Q: What is the target?

A: It is a YlbF family regulator from the bacterium Anaerostipes sp. 992a, and the sequence shown may be only one domain of it.

Target sequence: MTHRLIDSIKQSDYYRDYQECLKALKKKKDVYERFNQFRRQYYALTKDGQENFSEIEKLQQEYHALLVDTDVVEFMDAEDKVCAVMKDMYDTIAEGLEFDMDFMEG

Q: What does its site look like?

A: The site lies on helices and mixes several kinds of chemistry. F35, F38 and Y42 are aromatic, L67, V68, V73 and M76 are greasy, and E57, D71, E74, D77, E79 and D80 are acidic. R39 and K81 add positive charge.

Q: What is being changed?

A: The binder is a nanobody, numbered sequentially along its chain. Each mutant is built on the reference, the best design so far, and takes its place only if it ranks better. All structures and outcomes here come from a structure prediction model, not from measurement, and real binding may differ. The first reference has no pose the model is sure of.

Starting nanobody: EVQLVESGGGLVQPGGSLRLSCVGSGRYFSLLVKGWYRQAPGQEPEFLARILSRYLIYYADSVKGRFTISRDLAKSTVYLQMDYLKPEDTAVYYCNAFNFRTREEAWGQGTQVTVSS

A model of the two together, with the target as the first chain:
């Protein structure tokens, strides 16, 4: 089951676009390395569920030119589409298993 | 050309929650900066939130901690989750999209949110 789901995602247009965008981003080595520096710092600020709004805003301001770079934007958008597909599949599986969700209703 | 349609507004009691949706059409929706504004009668429009990417999300101070913007690019949709609503949140809420390459800007027609006891 898990193997078939992975194969389905890999055959999708979203995953193909993601891989193409990643390849294009990696050709710009300095941009790719600086983007990874940003992602590590962002992860450090968010990993414990803390609301570090001021520090995140400072980080975003520092990396603004990078974060609006065309190859970075296209990669992030492609990644978000794959993640959204994965989330939809996960939610569909959870709904199909008929978990008790009554605690979510007010 | 991009067209935006908001939904999810309505009447809610103070302390309640609503989730607004904004469905975009147009071939370049994913490239747009998406945001939410609101306007109460007789007042100037107020910026609420803006999302450029998962890493570039901005909030007005008035809604930090209560409102959350998110998006689903596969569904061409941007969301505004509004929690702990107050009577002063009563307004027409507008979805906005901006293409920083072409300078095109699009607005939805708005959805009414009313917070009343």
């Amino acid at each position: 089951m898990t193997h078939r789901l992975i194969d389905s995602i890999k055959q999708s247009d979203y995953y193909r676009d993601y891989q193409e965008c990643l390849k294009a981003l990696k050709k710009k080595k300095d941009v790719y390395e600086r983007f990874n520096q940003f992602r590590r710092q962002y992860y450090a600020l968010t990993k414990d569920g803390q609301e570090n709004f001021s520090e995140i805003e400072k980080l975003q301001q520092e990396y603004h030119a990078l974060l609006v770079d065309t190859d970075v934007v296209e990669f992030m958008d492609a990644e978000d589409k794959v993640c959204a597909v994965m989330k939809d599949m996960y939610d569909t599986i959870a709904e199909g298993l008929e978990f008790d969700m009554d605690f979510m209703e007010g | 050309e991009v067209q935006l349609v908001e939904s999810g507004g309505g009447l809610v009691q103070p302390g309640g929650s609503l989730r607004l949706s904004c469905v975009g059409s147009g071939r370049y929706f994913s490239l747009l900066v998406k945001g939410w504004y609101r306007q109460a009668p007789g007042q100037e429009p107020e910026f609420l939130a803006r999302i450029l990417s998962r890493y570039l999300i901005y909030y007005a101070d008035s809604v930090k901690g209560r409102f959350t913007i998110s998006r689903d690019l596969a569904k061409s949709t941007v969301y505004l989750q509004m929690d702990y609503l107050k009577p002063e949140d009563t307004a027409v809420y507008y979805c906005n999209a901006f293409n920083f390459r072409t300078r095109e800007e699009a607005w939805g027609q708005g959805t009414q949110v009313t917070v009343s006891s």

## S30M + Y55H

Q: What do S30M in CDR1 and Y55H in CDR2 do together?

A: This mutant is predicted to bind worse, so the reference stays. Neither the old nor the new side chains have a reliably placed contact, so the model offers no structural reason. Histidine is smaller than tyrosine and lacks its hydroxyl, but the effect of each replacement cannot be separated.

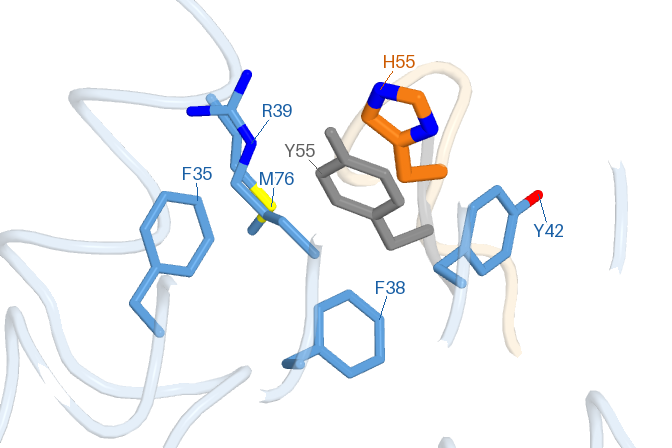
Y55H in close-up, with the old side chain gray, the new one orange and target residues F35, F38, R39, Y42 and M76 blue. In every panel, a dashed line is a polar contact in that particular model; the text follows the consensus of the predictions, so the two can differ.

## R54L + Y55N

Q: What if two neighbors in CDR2 change at once, R54L and Y55N?

A: The pair is predicted to be damaging, and the reference is kept. R54L removes a positive charge, while Y55N removes an aromatic ring. Either loss could matter near an acidic and aromatic site, but that is only an inference: the contacts are still too uncertain to read.

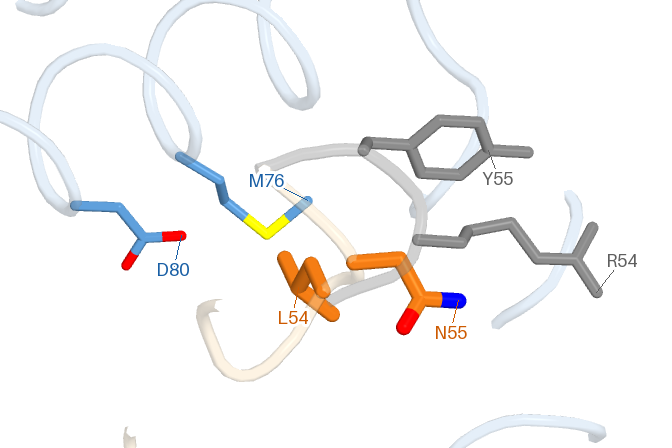
Y55N and R54L in close-up near target residues M76 and D80, with the old binder laid onto the new pose.

## L32P

Q: How does the reference respond to L32P, a single replacement in CDR1?

A: The modelled interface improves, and this mutant becomes the reference. L32 had no dependable contact, whereas P32 now rests against the target's D77. Proline is more rigid than leucine, which may help the loop hold one shape, though the contact alone does not prove it.

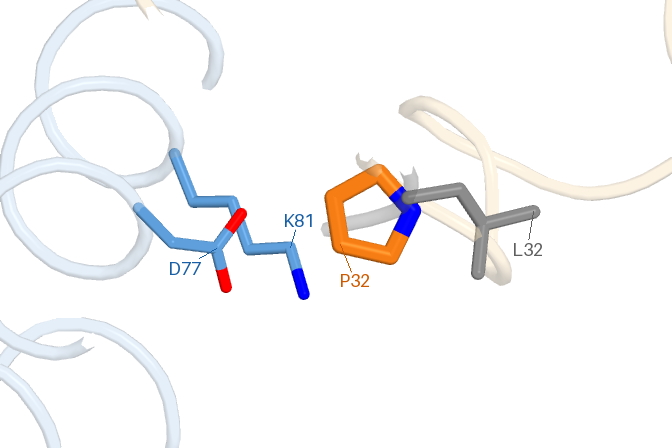
L32P in close-up near target residues D77 and K81, with the old binder laid onto the new pose.

## L56M

Q: Can methionine stand in for leucine at CDR2 position 56?

A: By the model, L56M is less likely to bind, and the reference does not change. L56 touches the target's L67 and M76; M56 keeps only L67. The whole pose also moves: Y55 gains F35 and L73 gains K81, but Y28 loses Y14, P32 loses D77 and R101 loses E74. Methionine's longer, more flexible chain may fit less neatly here.

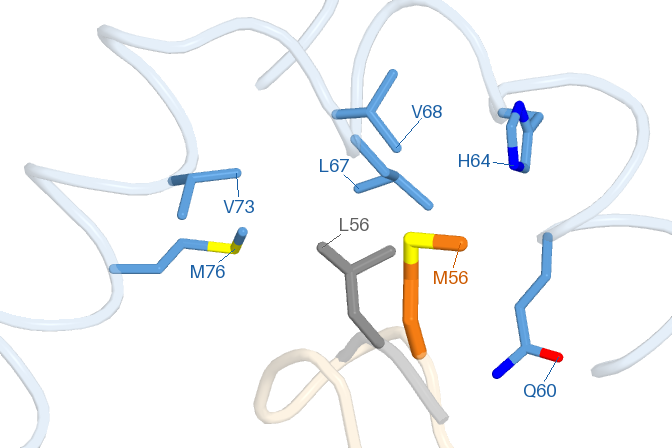
L56M in close-up, with target residues Q60, H64, L67, V68, V73 and M76.

## Y28E + L56I

Q: What follows from Y28E in CDR1 combined with L56I in CDR2?

A: The modelled interface deteriorates, leaving the reference in place. Y28 lies against the target's Y14, A84, V85 and D88 and hydrogen-bonds to D88; E28 has no lasting contact. I56 keeps L67 but loses M76, while L73 gains K81. Glutamate's negative charge probably sits poorly near D88, yet the share of each replacement is unknown.

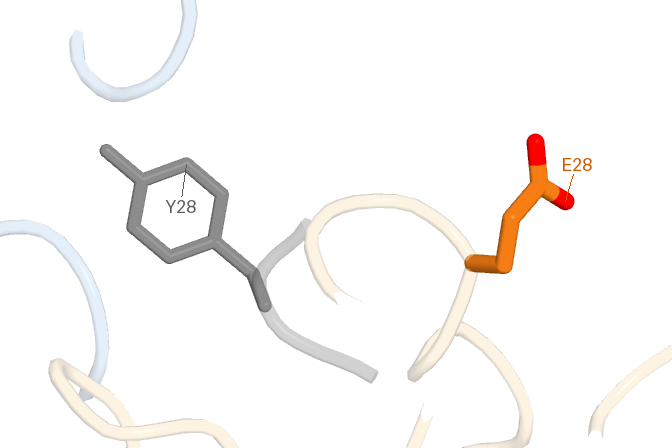
Y28E in close-up, with the old binder laid onto the new pose and no target residue close enough to be drawn.

## R54S + Y55R

Q: What if CDR2 takes R54S and Y55R, moving the arginine along by one position?

A: This mutant is predicted to bind worse, and the reference holds. R54 forms salt bridges with the target's E79 and D80; S54 has only hydrogen bonds to D80. Y55 covers F38, R39, Y42 and M76. R55 keeps Y42, M76 and the backbone hydrogen bond to Q60, and gains a salt bridge with E79, but lies near R39. Repulsion between those two positive charges may contribute.

Elsewhere, R71 gains a salt bridge with D77 and F100 reaches V68, while Y28 loses Y14.

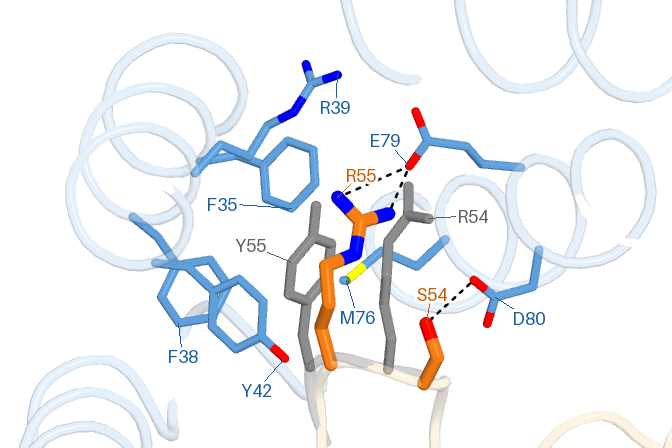
Y55R and R54S in close-up, with target residues F35, F38, R39, Y42, M76, E79 and D80.

## R54P + F100K

Q: How does the design fare with R54P in CDR2 and F100K in CDR3?

A: The combination is predicted to be damaging and is not adopted. R54 loses its salt bridges with the target's E79 and D80, since proline has no charge to offer. F100 lies against V73, but K100 has no clear placement. Both losses are plausible causes, and nothing here separates them.

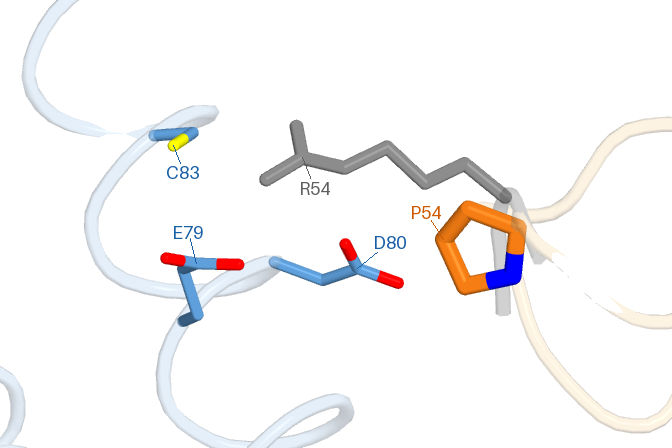
R54P in close-up, with target residues E79, D80 and C83.

## Y28A + F100I

Q: What do Y28A in CDR1 and F100I in CDR3 do to the reference?

A: Together they are predicted to be advantageous, and the mutant is the new reference. A28 gives up everything Y28 had: contact with the target's Y14, A84, V85 and D88, and the hydrogen bond to D88. In CDR3, I100 touches both T70 and V73, where F100 reached only V73, and L73 gains K81. The more compact isoleucine may fit better, but the gain cannot be assigned to one replacement.

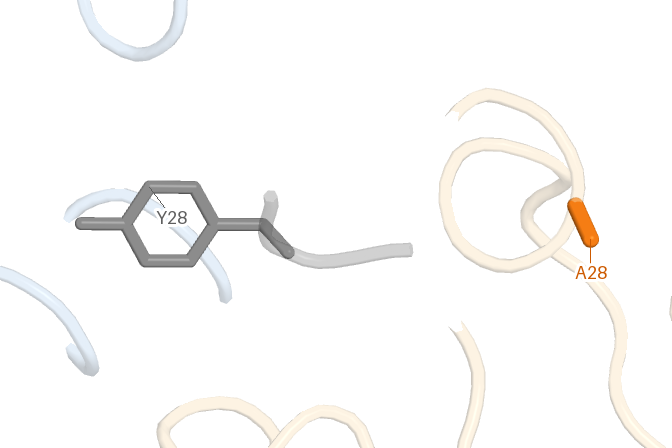
Y28A in close-up, with the old binder laid onto the new pose and no target residue close enough to be drawn.

## Y58R

Q: Does Y58R, at the far end of CDR2, change the prediction?

A: Yes: the mutant is less likely to bind, by the model, and the reference remains. Y58 hydrogen-bonds to the target's H64, and so does R58. The listed contacts therefore do not explain the drop.

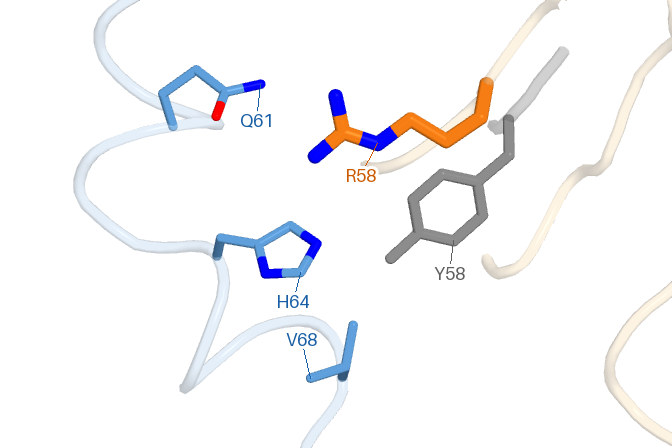
Y58R in close-up, with target residues Q61, H64 and V68.

## L52I + S53G

Q: What is the effect of two small changes in CDR2, L52I and S53G?

A: The modelled interface deteriorates sharply, and the reference is retained. I52 sits more firmly against the target's V73 than L52 did, but L52's slight contact with V68 goes. S53 rests on M76, which G53 hardly reaches. P32 gains V73 and L56 gains Q60, while L73 loses K81. Glycine's missing side chain may be part of the cost, though the two replacements were not tested apart.

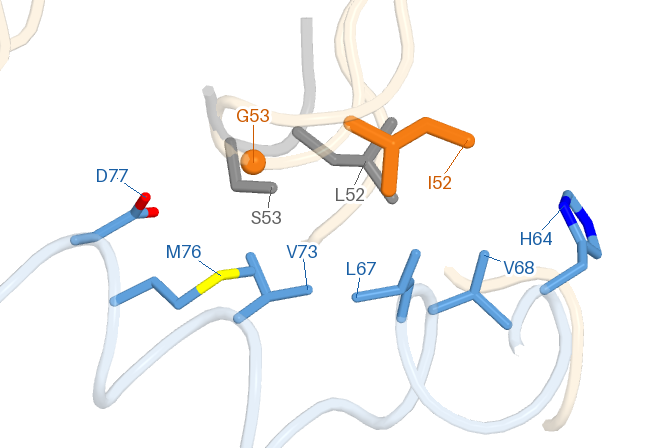
L52I and S53G in close-up, with target residues H64, L67, V68, V73, M76 and D77.

## R54K

Q: Is a positive charge at CDR2 position 54 enough, or does it matter which residue carries it?

A: R54K is predicted to be damaging, so the reference keeps its arginine. R54 has a salt bridge with the target's E79; K54 makes only marginal contact with Y42 and D80. I100 also loses V73, and R101 loses its packing against E74. Lysine keeps the charge but not arginine's broad, flat head, which may be what holds the acid.

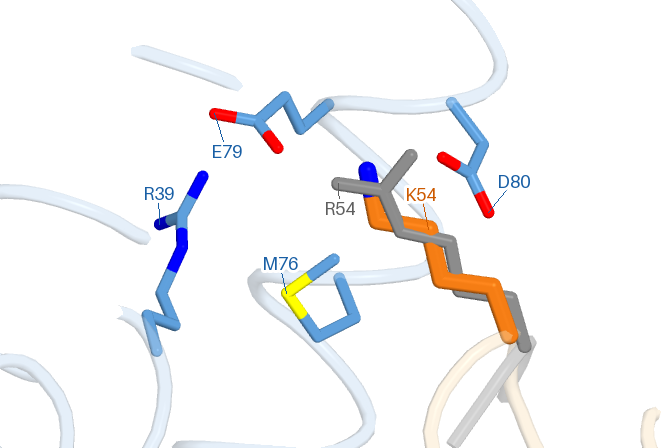
R54K in close-up, with target residues R39, M76, E79 and D80.

## F29M + R54N

Q: What happens with F29M in CDR1 and R54N in CDR2?

A: The mutant is predicted to bind far worse and is dropped. F29 has only a faint contact with the target's K81, and M29 has no clear one. R54 gives up its salt bridge with E79, and N54 is not reliably placed. Asparagine is uncharged, a likely handicap beside acids, but F29M may also contribute.

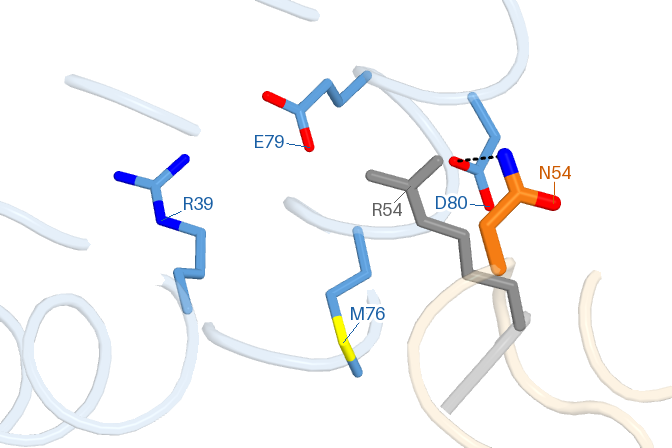
R54N in close-up, with target residues R39, M76, E79 and D80.

## P32R + R101I

Q: What if CDR1 gains an arginine through P32R while CDR3 loses one through R101I?

A: This exchange is predicted to be severely damaging, and the reference stands. R32 touches the target's V73 and forms a salt bridge with D77. I101, however, has none of R101's contacts: packing on T70 and E74, and salt bridges with D71 and E74. Y58 also loses H64, I100 loses V73, L73 moves from D80 to D77, and R71 gains a salt bridge with D77. Losing the charge at 101 may outweigh the new one at 32.

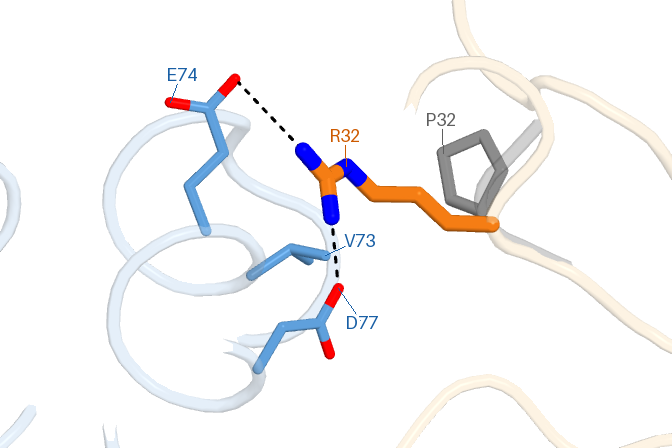
P32R in close-up near target residues V73, E74 and D77, with the old binder laid onto the new pose.

## P32D

Q: How does an acid fare at CDR1 position 32, in P32D?

A: By the model, the mutant is less likely to bind, and the reference is unchanged. P32 rests on the target's D77; D32 has no lasting contact, perhaps because two negative charges repel. I100 loses V73 and R101 loses its salt bridge with D71. R71 gains one with D77, and L73 trades D80 for D77.

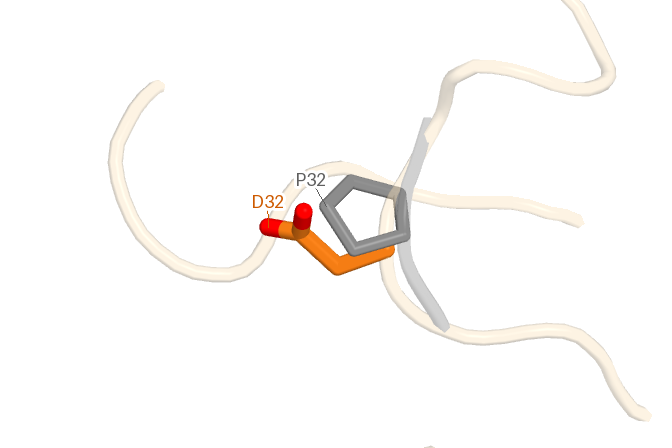
P32D in close-up, with the old binder laid onto the new pose and no target residue close enough to be drawn.

## L31M + Y58E

Q: What do L31M in CDR1 and Y58E in CDR2 bring?

A: The pair is predicted to bind better and becomes the reference. Neither L31 nor M31 has a stable contact with the target. Y58 and E58 both hydrogen-bond to the target's H64. A negative charge may suit a histidine, which can carry a positive one, but L31M could also have a role.

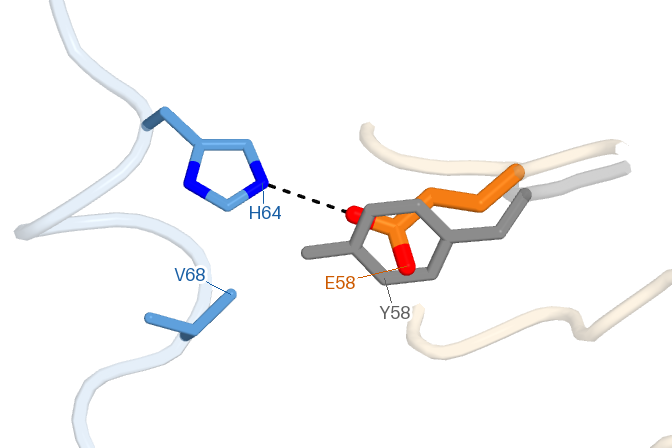
Y58E in close-up, with target residues H64 and V68.

## P32L + I100L

Q: Can leucine serve at both CDR1 position 32 and CDR3 position 100, as P32L + I100L?

A: The modelled interface deteriorates, and the reference is not replaced. L32 only grazes the target's D77, where P32 rests firmly. L100 keeps I100's contacts with T70 and V73. F29 loses K81 and R101 loses its packing on E74, while R71 gains a salt bridge with D77. The weaker contact at 32 is a plausible cause, not an isolated one.

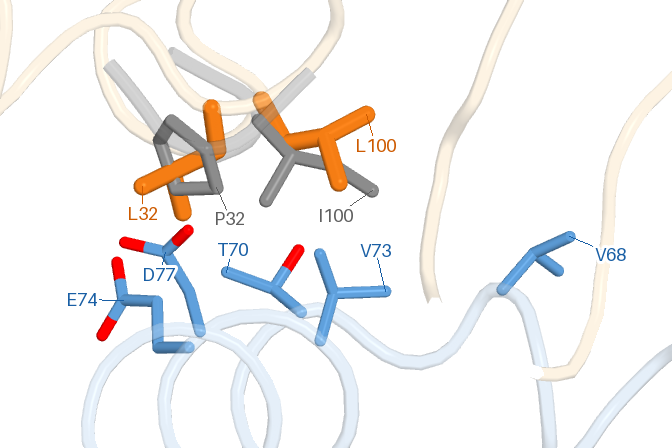
I100L and P32L in close-up, with target residues V68, T70, V73, E74 and D77.

## L52V

Q: What does trimming CDR2 position 52 with L52V do?

A: This replacement is predicted to be advantageous and enters the reference. The contacts do not show why: L52 lightly touches the target's V68 and V73, V52 lightly touches L67 and V73, and L73 loses K81. The smaller side chain may simply fit with less crowding.

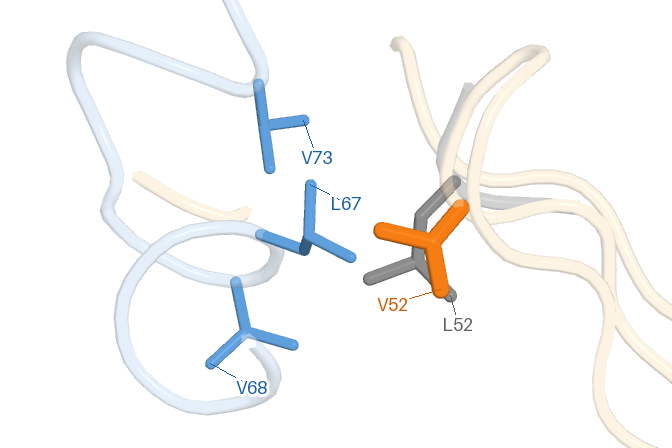
L52V in close-up, with target residues L67, V68 and V73.

## The overall best

Q: Which design ranks best overall?

A: The L52V mutant, which also carries Y28A, L31M, L32P, Y58E and F100I. It is predicted to be far better than the start, with moderate confidence in its interface.

Final nanobody: EVQLVESGGGLVQPGGSLRLSCVGSGRAFSMPVKGWYRQAPGQEPEFLARIVSRYLIEYADSVKGRFTISRDLAKSTVYLQMDYLKPEDTAVYYCNAFNIRTREEAWGQGTQVTVSS

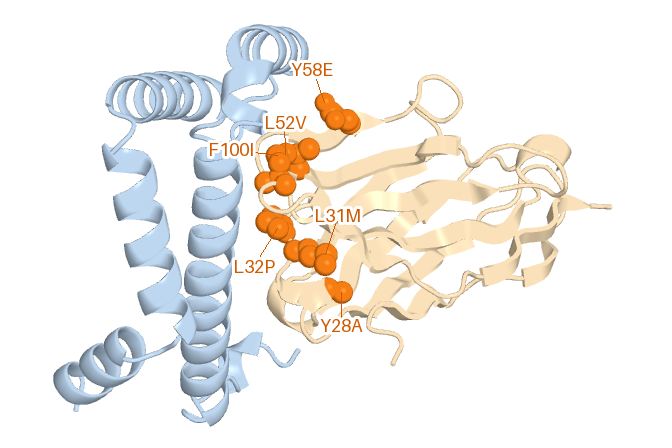
The whole final complex, with the target pale blue, the binder pale orange and the side chains that differ from the start as orange spheres.

## What this target wants

Q: Which binder positions carry the interface, and what should they hold?

A: The predictions favor arginine at 54, facing the target's E79 and D80. Every substitute tried there ranks worse, including lysine on its own. Arginine at 101 appears to do similar work against D71 and E74, though its loss was tested only alongside P32R. Tyrosine at 55 covers F35, F38, R39, Y42 and M76; its substitutes all rank worse, but always with a second replacement.

Leucine at 56, against H64 and L67, is favored over methionine. Proline at 32, beside V73 and D77, is favored over leucine and aspartate. Valine is favored over leucine at 52. At 100, isoleucine suits T70 and V73, but only paired changes support it.

Q: What should be avoided?

A: The predictions count against giving up arginine at 54 and against an acid at 32, near D77. Arginine at 58 also ranks worse; glutamate there looks promising beside H64, but came with L31M. Glycine at 53 is suspect, though unproven alone. A retained or added contact is no guarantee: Y58R keeps its hydrogen bond and still ranks worse.